# A minibinder against a pterin pyrophosphokinase

The target is 2-amino-4-hydroxy-6-hydroxymethyldihydropteridine pyrophosphokinase from the Bacteroidota/Chlorobiota group: MPLRTVLLSLGSNLEPRRERIHEAMTAIAAEILSDCRPSSLYETDPVGYTDQPAFINAALVGTTDLEPEEVHRRCKALEVRLGRTKRERWREREIDVDVILITDVVIGTDALEIPHPRMQERRFVLQPCAEVAPFMIHPILGRSVEDLLARCPDTSAVKVVDSPPVLSPHAHP

The starting binder has 69 residues: RLMTPEERARYAWEPMQWYVRQFFRQRGLEREKDELFAAIGIEAPENDEEFSRAKRRLFNEFQRRLRRR

Structure prediction before any mutation:
Amino acid sequence: MPLRTVLLSLGSNLEPRRERIHEAMTAIAAEILSDCRPSSLYETDPVGYTDQPAFINAALVGTTDLEPEEVHRRCKALEVRLGRTKRERWREREIDVDVILITDVVIGTDALEIPHPRMQERRFVLQPCAEVAPFMIHPILGRSVEDLLARCPDTSAVKVVDSPPVLSPHAHP
Amino acid sequence: RLMTPEERARYAWEPMQWYVRQFFRQRGLEREKDELFAAIGIEAPENDEEFSRAKRRLFNEFQRRLRRR
């Protein structure tokens, strides 16, 4: 496969949220993507009286020669691995790792959608993505991530709460 | 802990350059990449004003070369 740029979105609403994001990004950089660039960490304001914990969201951009389906499979396997290693019975989201865009890739199967559906409607996805890949083009909408953010109808507050994690460079074979 | 304005400008500039470099690398257009970066200059911005100018120059050159393709 030719080398492609991959944009991922990460999220966690189960403490320790920042550490879970950092752990996931480190694993991705070691096992899935090369030349990774993490976003800052963001928090979405709670809506109304919901008792759900607020999410920490972030983005990660990097490159790979893996097939899009393999990238997705590894991301989902990572979600399971990082959730299971905590030995929790709760069904809260320890870590979500979603494929948002892969350069020039359009896939619309039951198992995998790239570009990620409704990414253009979710400020908590677009804000971190625009920090690290503002010029990346949505292949269906024909708009950059930065332009999608400017047009995003979601008005939820999305605020920077931490600097980008420092990722280890060591694990690339 | 949040980044200083200087750190933010420098950090925000890196991913933009990285994306443009990868875009050309992935398409075998190394010469066009070199020409683009030579035309805009590659000095890291040290504040928000410099960043805005650098971003605009990079984006304009990137878009101009995309249209020629």

The site on the target spans strands (R4, T5, V61 to T63, V160 to D162), helical residues (E131, V132, E146) and loops that include D35, R37, D104, F135 and P164. All structures and changes in binding here are predicted, not measured.

Each design is compared with the parent, the best design up to that point. The first parent is the starting binder, which cannot be placed reliably on the target.

## The binder's helices and N-terminus

As for F59L+F62L, the binder ends up with weaker predicted binding. Two aromatic residues in its helix 3 become smaller leucines. Neither version has a dependable pose, so contacts cannot explain the loss.

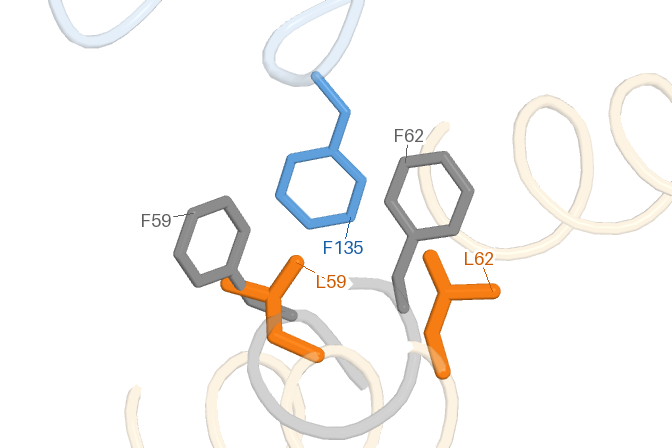
F59L+F62L near target F135, with old side chains in gray, new ones in orange and target residues in blue. Each close-up shows one of several predicted models, with close polar atoms joined by dashes; the text follows the consensus of the predictions, so the two can differ.

According to the prediction, the R1L+E14T variant binds worse than the parent. It removes a positive charge from the binder's N-terminal loop and a negative one from helix 1. Its placement remains uncertain.

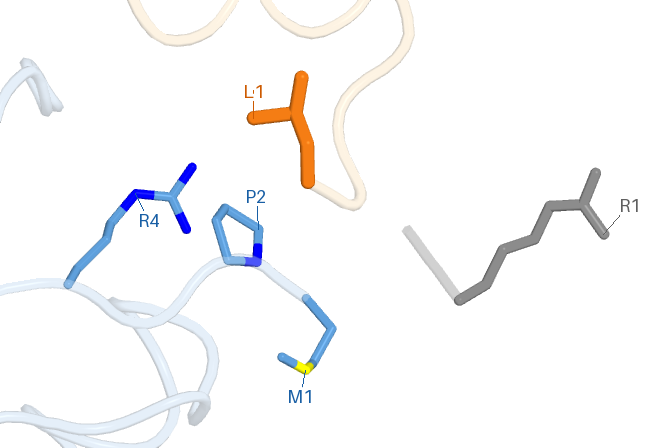
R1L with target M1, P2 and R4, the old binder laid onto the new pose.

With L2Y+Y11W, modelled binding weakens. Both side chains grow, one in the N-terminal loop and one in helix 1, but the extra aromatic surface brings no well-defined complex.

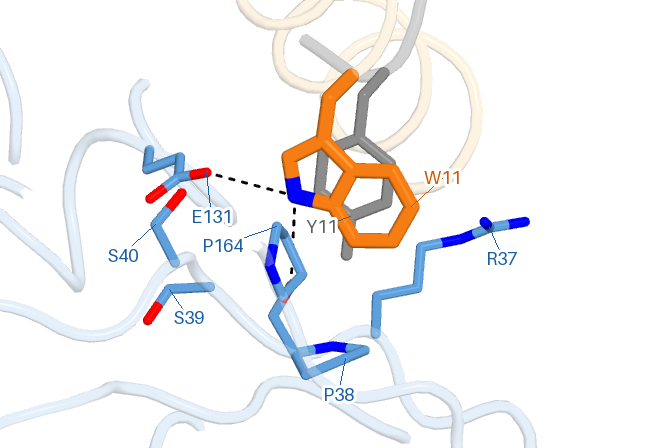
Y11W with target R37, P38, S40, E131 and P164.

L2A+Y19H is a probable impairment in the model. It trims the loop leucine and puts a smaller, more polar ring in helix 1. Again there is no trustworthy interface to interpret.

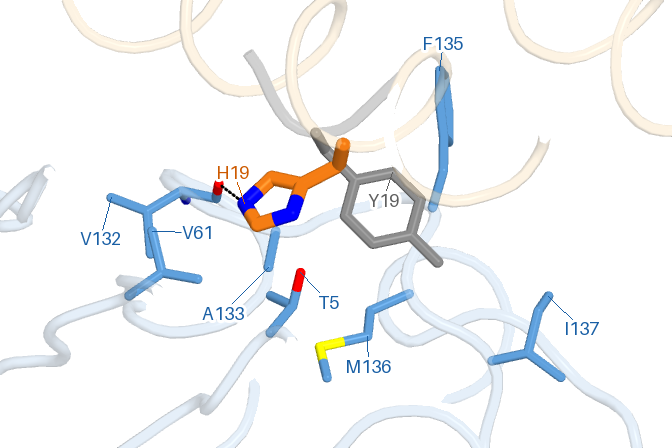
Y19H with target T5, V61, F135 and M136.

The K55V+F59V variant, modelled with the target, is seemingly a weaker binder. Valine generally suits helices poorly, which may count against it in helix 3, though the pose is too uncertain to say. The starting binder remains the parent.

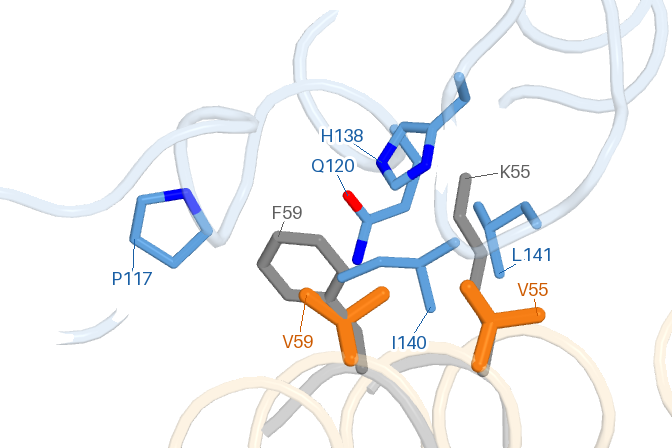
K55V+F59V with target P117, Q120, H138, I140 and L141, the old binder laid onto the new pose.

## Around target R37, D104 and the C-terminal tail

Under A12G+P15N, predicted binding is far better, and a well-defined pose appears. Both changes lie in helix 1. G12 makes no lasting contact, while N15 hydrogen-bonds to target R37 and the backbone of E131, and rests against V132.

An asparagine side chain can both donate and accept hydrogen bonds, which proline's ring cannot, and removing proline may also let the helix settle differently. G12 could contribute through backbone flexibility, so the credit belongs to the pair. This design becomes the parent.

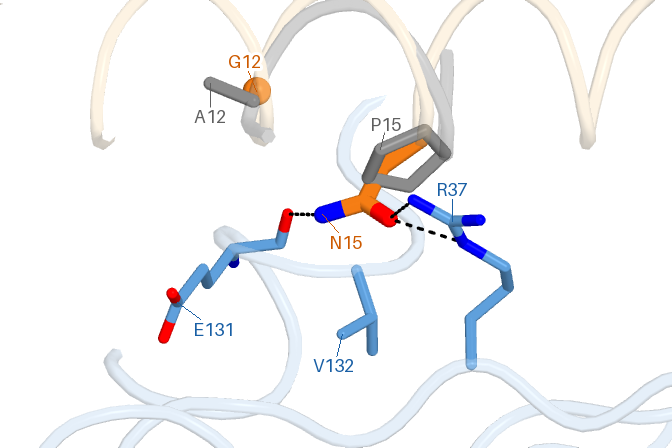
A12G+P15N with target R37, E131 and V132.

As for R27Y+F62V, the binder ends up binding worse in the prediction. At binder position 27, in helix 1, a salt bridge to target D104 becomes a hydrogen bond from tyrosine. F62 only grazes target F135, and valine loses even that. Either change, or valine's low helix propensity, could be responsible.

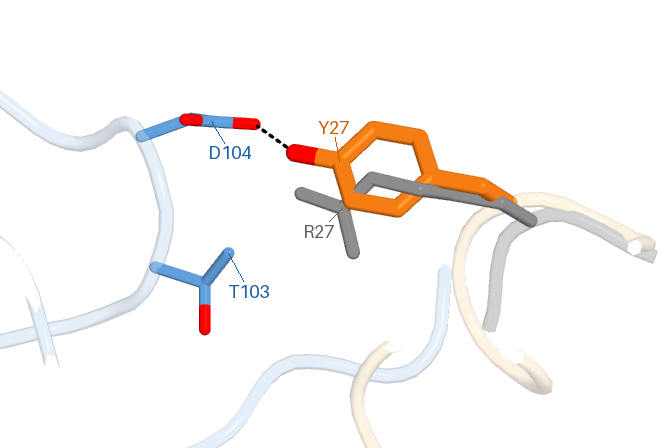
R27Y with target T103 and D104.

According to the prediction, L2R+N15G binds worse than the parent. Binder L2 lies against target V160 and V161, and arginine exchanges this nonpolar packing for a hydrogen bond to the V160 backbone. G15 loses the asparagine's hydrogen bonds and just brushes target R37.

Nearby, binder E14 loses its salt bridge to R37 and binder W18 its bond to the target D35 backbone, although the binder's Y11 backbone gains a bond to R37. This suggests that N15 helps organize the patch, but the two changes cannot be separated.

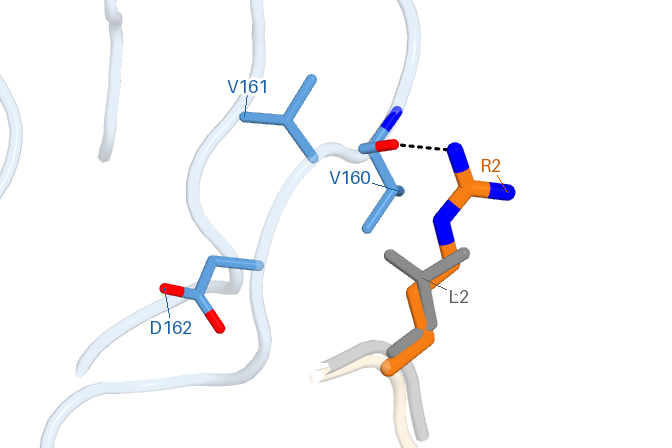
L2R with target V160, V161 and D162.

With M3F+Q22R, computed binding weakens sharply. In the binder's loop, F3 keeps methionine's contact with target P164 and adds S163. In helix 1, Q22 hydrogen-bonds to target D35 and lies against T63, whereas arginine forms a salt bridge to D35 and leaves T63.

Farther away, binder Y19 parts from target T5, and binder K55 from target F135 and E146. The larger side chains may shift the whole binder, at a cost that a new charge pair does not repay.

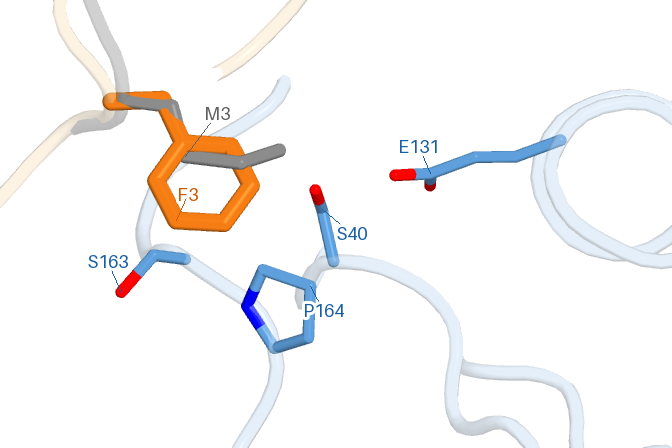
M3F with target S40, E131, S163 and P164.

Y11E+Q26M is a probable large impairment in the model. Binder Y11 lies against target R37 and P164 and hydrogen-bonds to the P38 backbone. Glutamate gives this up for a salt bridge to R37, while binder E14 loses its own, so the acid seems merely to displace an existing partner.

Farther along helix 1, M26 keeps glutamine's packing on target L3 and R4 and touches T5, but the hydrogen bond to T5 is gone. Losses at either position could explain the drop.

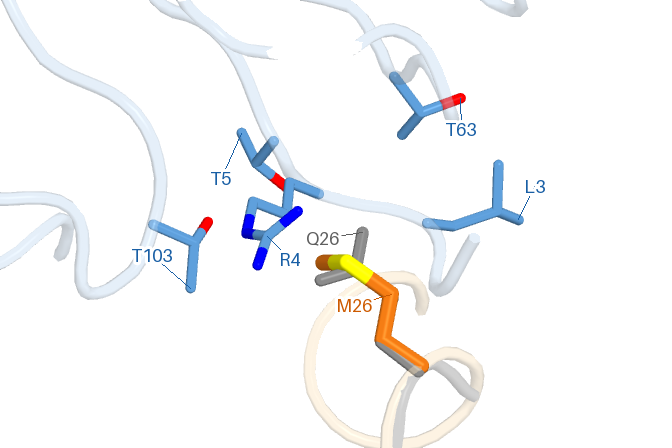
Q26M with target L3, R4, T5, T63 and T103.

## Around target F135 and E146

The M16A+F59R variant, modelled in complex with the target, is seemingly a stronger binder. In helix 1, M16 touches target P134 and F135, and alanine keeps only F135. In helix 3, R59 lies against F135 as phenylalanine did, and also reaches target E146 to form a salt bridge. Binder Y11 stops packing against target R37, and binder K55 against E146.

Arginine plausibly suits this spot because its long stalk can cover an aromatic ring while its tip meets an acid. Relief of crowding by A16 may matter too. Both changes carry forward into the new parent.

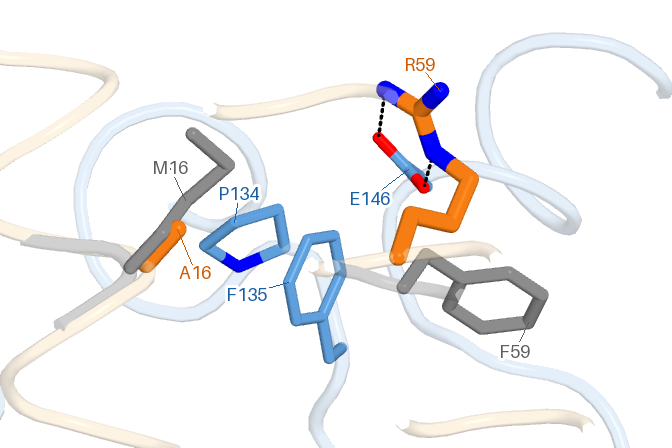
M16A+F59R with target P134, F135 and E146.

Under R27M+F62Y, predicted binding is essentially unaffected. M27 loses the salt bridge to target D104, and Y62 only skims target F135, where this parent's F62 packs against it. Binder Y11 regains target R37 as binder Y19 leaves target T5. The D104 bridge thus looks dispensable, making it a doubtful sole cause of the R27Y+F62V loss.

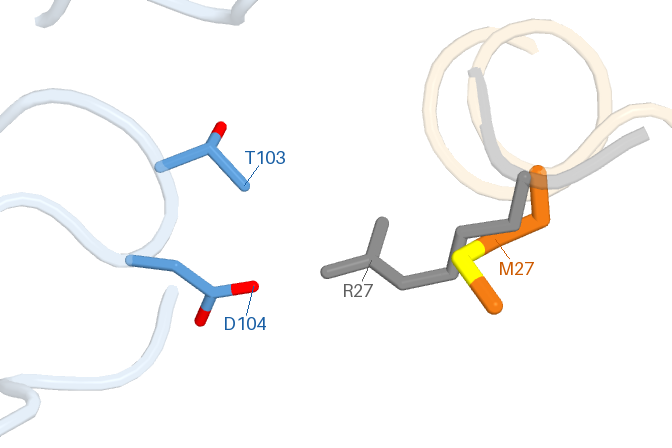
R27M with target T103 and D104.

As for R25K+F62L, the binder ends up binding about as well as before in the model. R25, in helix 1, only just reaches target L3, and lysine makes no stable contact. L62 comes away from target F135. Binder Y11 again gains target R37 while binder Y19 loses target T5. Both changed positions appear peripheral, and the parent stays.

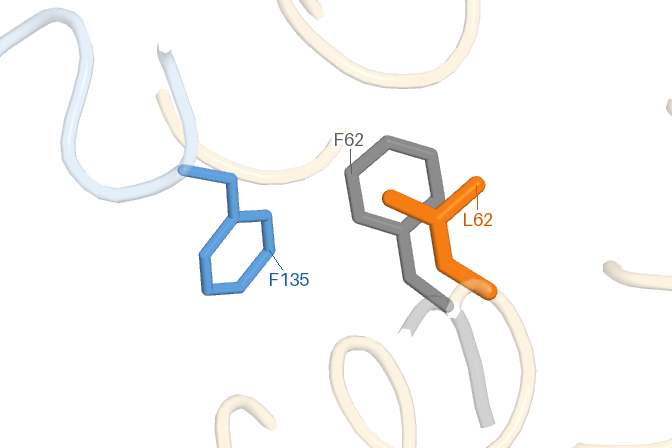
F62L with target F135.

## Along target T5, D35 and R37

According to the prediction, W18F+Q26E binds about as well as the parent. Binder W18 covers target T5, D35, R37 and V61 to T63, and hydrogen-bonds to D35, including its backbone. Phenylalanine keeps the middle of this patch but loses T5, T63 and the hydrogen bonds.

Binder E26 retains glutamine's contacts with target L3, R4 and T5, adding hydrogen bonds to the T5 backbone and T103. Binder Y11 also returns to target R37. These gains may offset the smaller ring, or both changes may simply be mild.

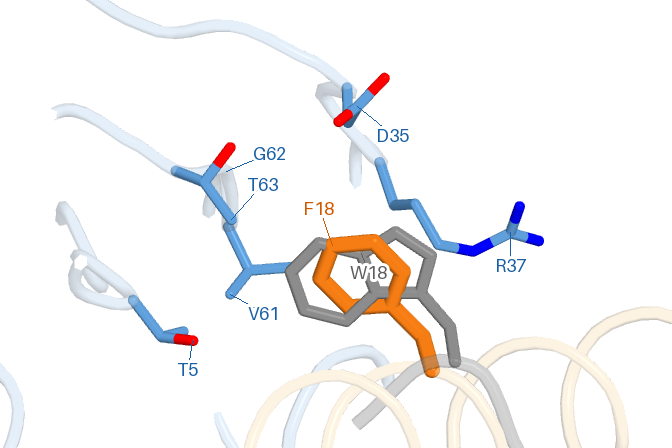
W18F with target T5, D35, R37, V61, G62 and T63.

With N15Y+R59V, predicted binding falls steeply and the pose is no longer reliable. The design replaces both the asparagine bonded to target R37 and E131 and the arginine paired with target E146. Tyrosine may be too bulky for the first spot, and valine is too short and uncharged for the second. How they share the loss is unknown.

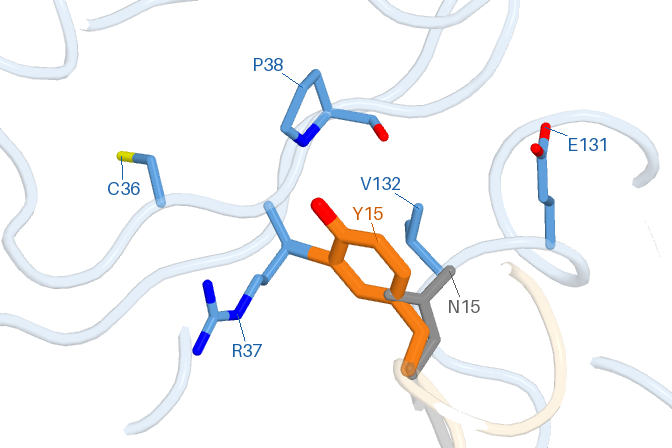
N15Y with target R37, P38, E131 and V132.

R1L+Y19F is a probable wash in the model. Binder residue 1 hydrogen-bonds to target D162 and S163 through its backbone, so leucine keeps those bonds. F19 stays against target F135 and M136 but loses T5, and binder Y11 regains target R37. The ring at position 19 seems to matter more than its hydroxyl.

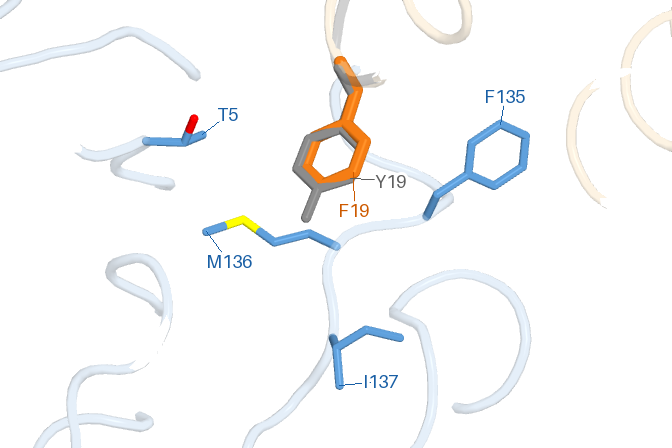
Y19F with target T5, F135, M136 and I137.

## The whole interface

The best design overall is A12G+P15N+M16A+F59R, predicted to bind far better than the start and with a confidently modelled interface: RLMTPEERARYGWENAQWYVRQFFRQRGLEREKDELFAAIGIEAPENDEEFSRAKRRLRNEFQRRLRRR

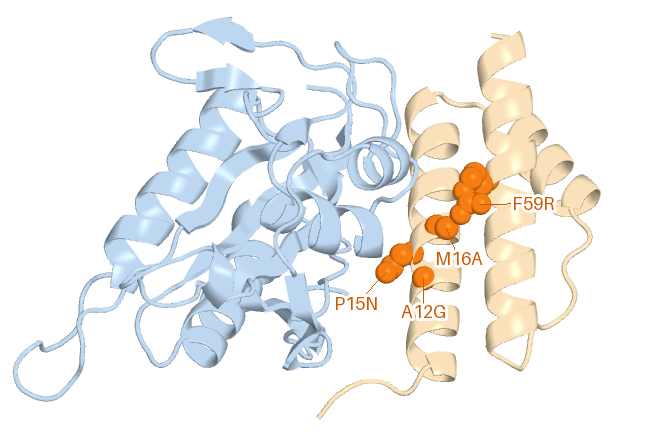
The final complex, with the target in pale blue, the binder in pale orange and side chains that differ from the start as orange spheres.

The predictions favor an interface carried mainly by binder helix 1, with support from helix 3 and the N-terminal loop. Since changes come in pairs, the preferences at single positions are inferences.

Around target R37, they favor a compact hydrogen-bonding residue at binder position 15 (asparagine, together with G12), tyrosine at 11 and an acid at 14. Along the target's strands, they favor an aromatic ring at 18, glutamine at 22, and glutamine or glutamate at 26 to bond with T5. Target F135 is best served by an aromatic at binder 19 and by alanine at 16 combined with arginine at 59, which also reaches E146. The target's tail takes leucine at binder 2 and methionine at 3, while positions 1, 25, 27 and 62 tolerate some variation.

The predictions argue against proline, glycine or tyrosine at 15, against valine in helix 3, and against trading established packing for a new salt bridge, as at 11 and 22.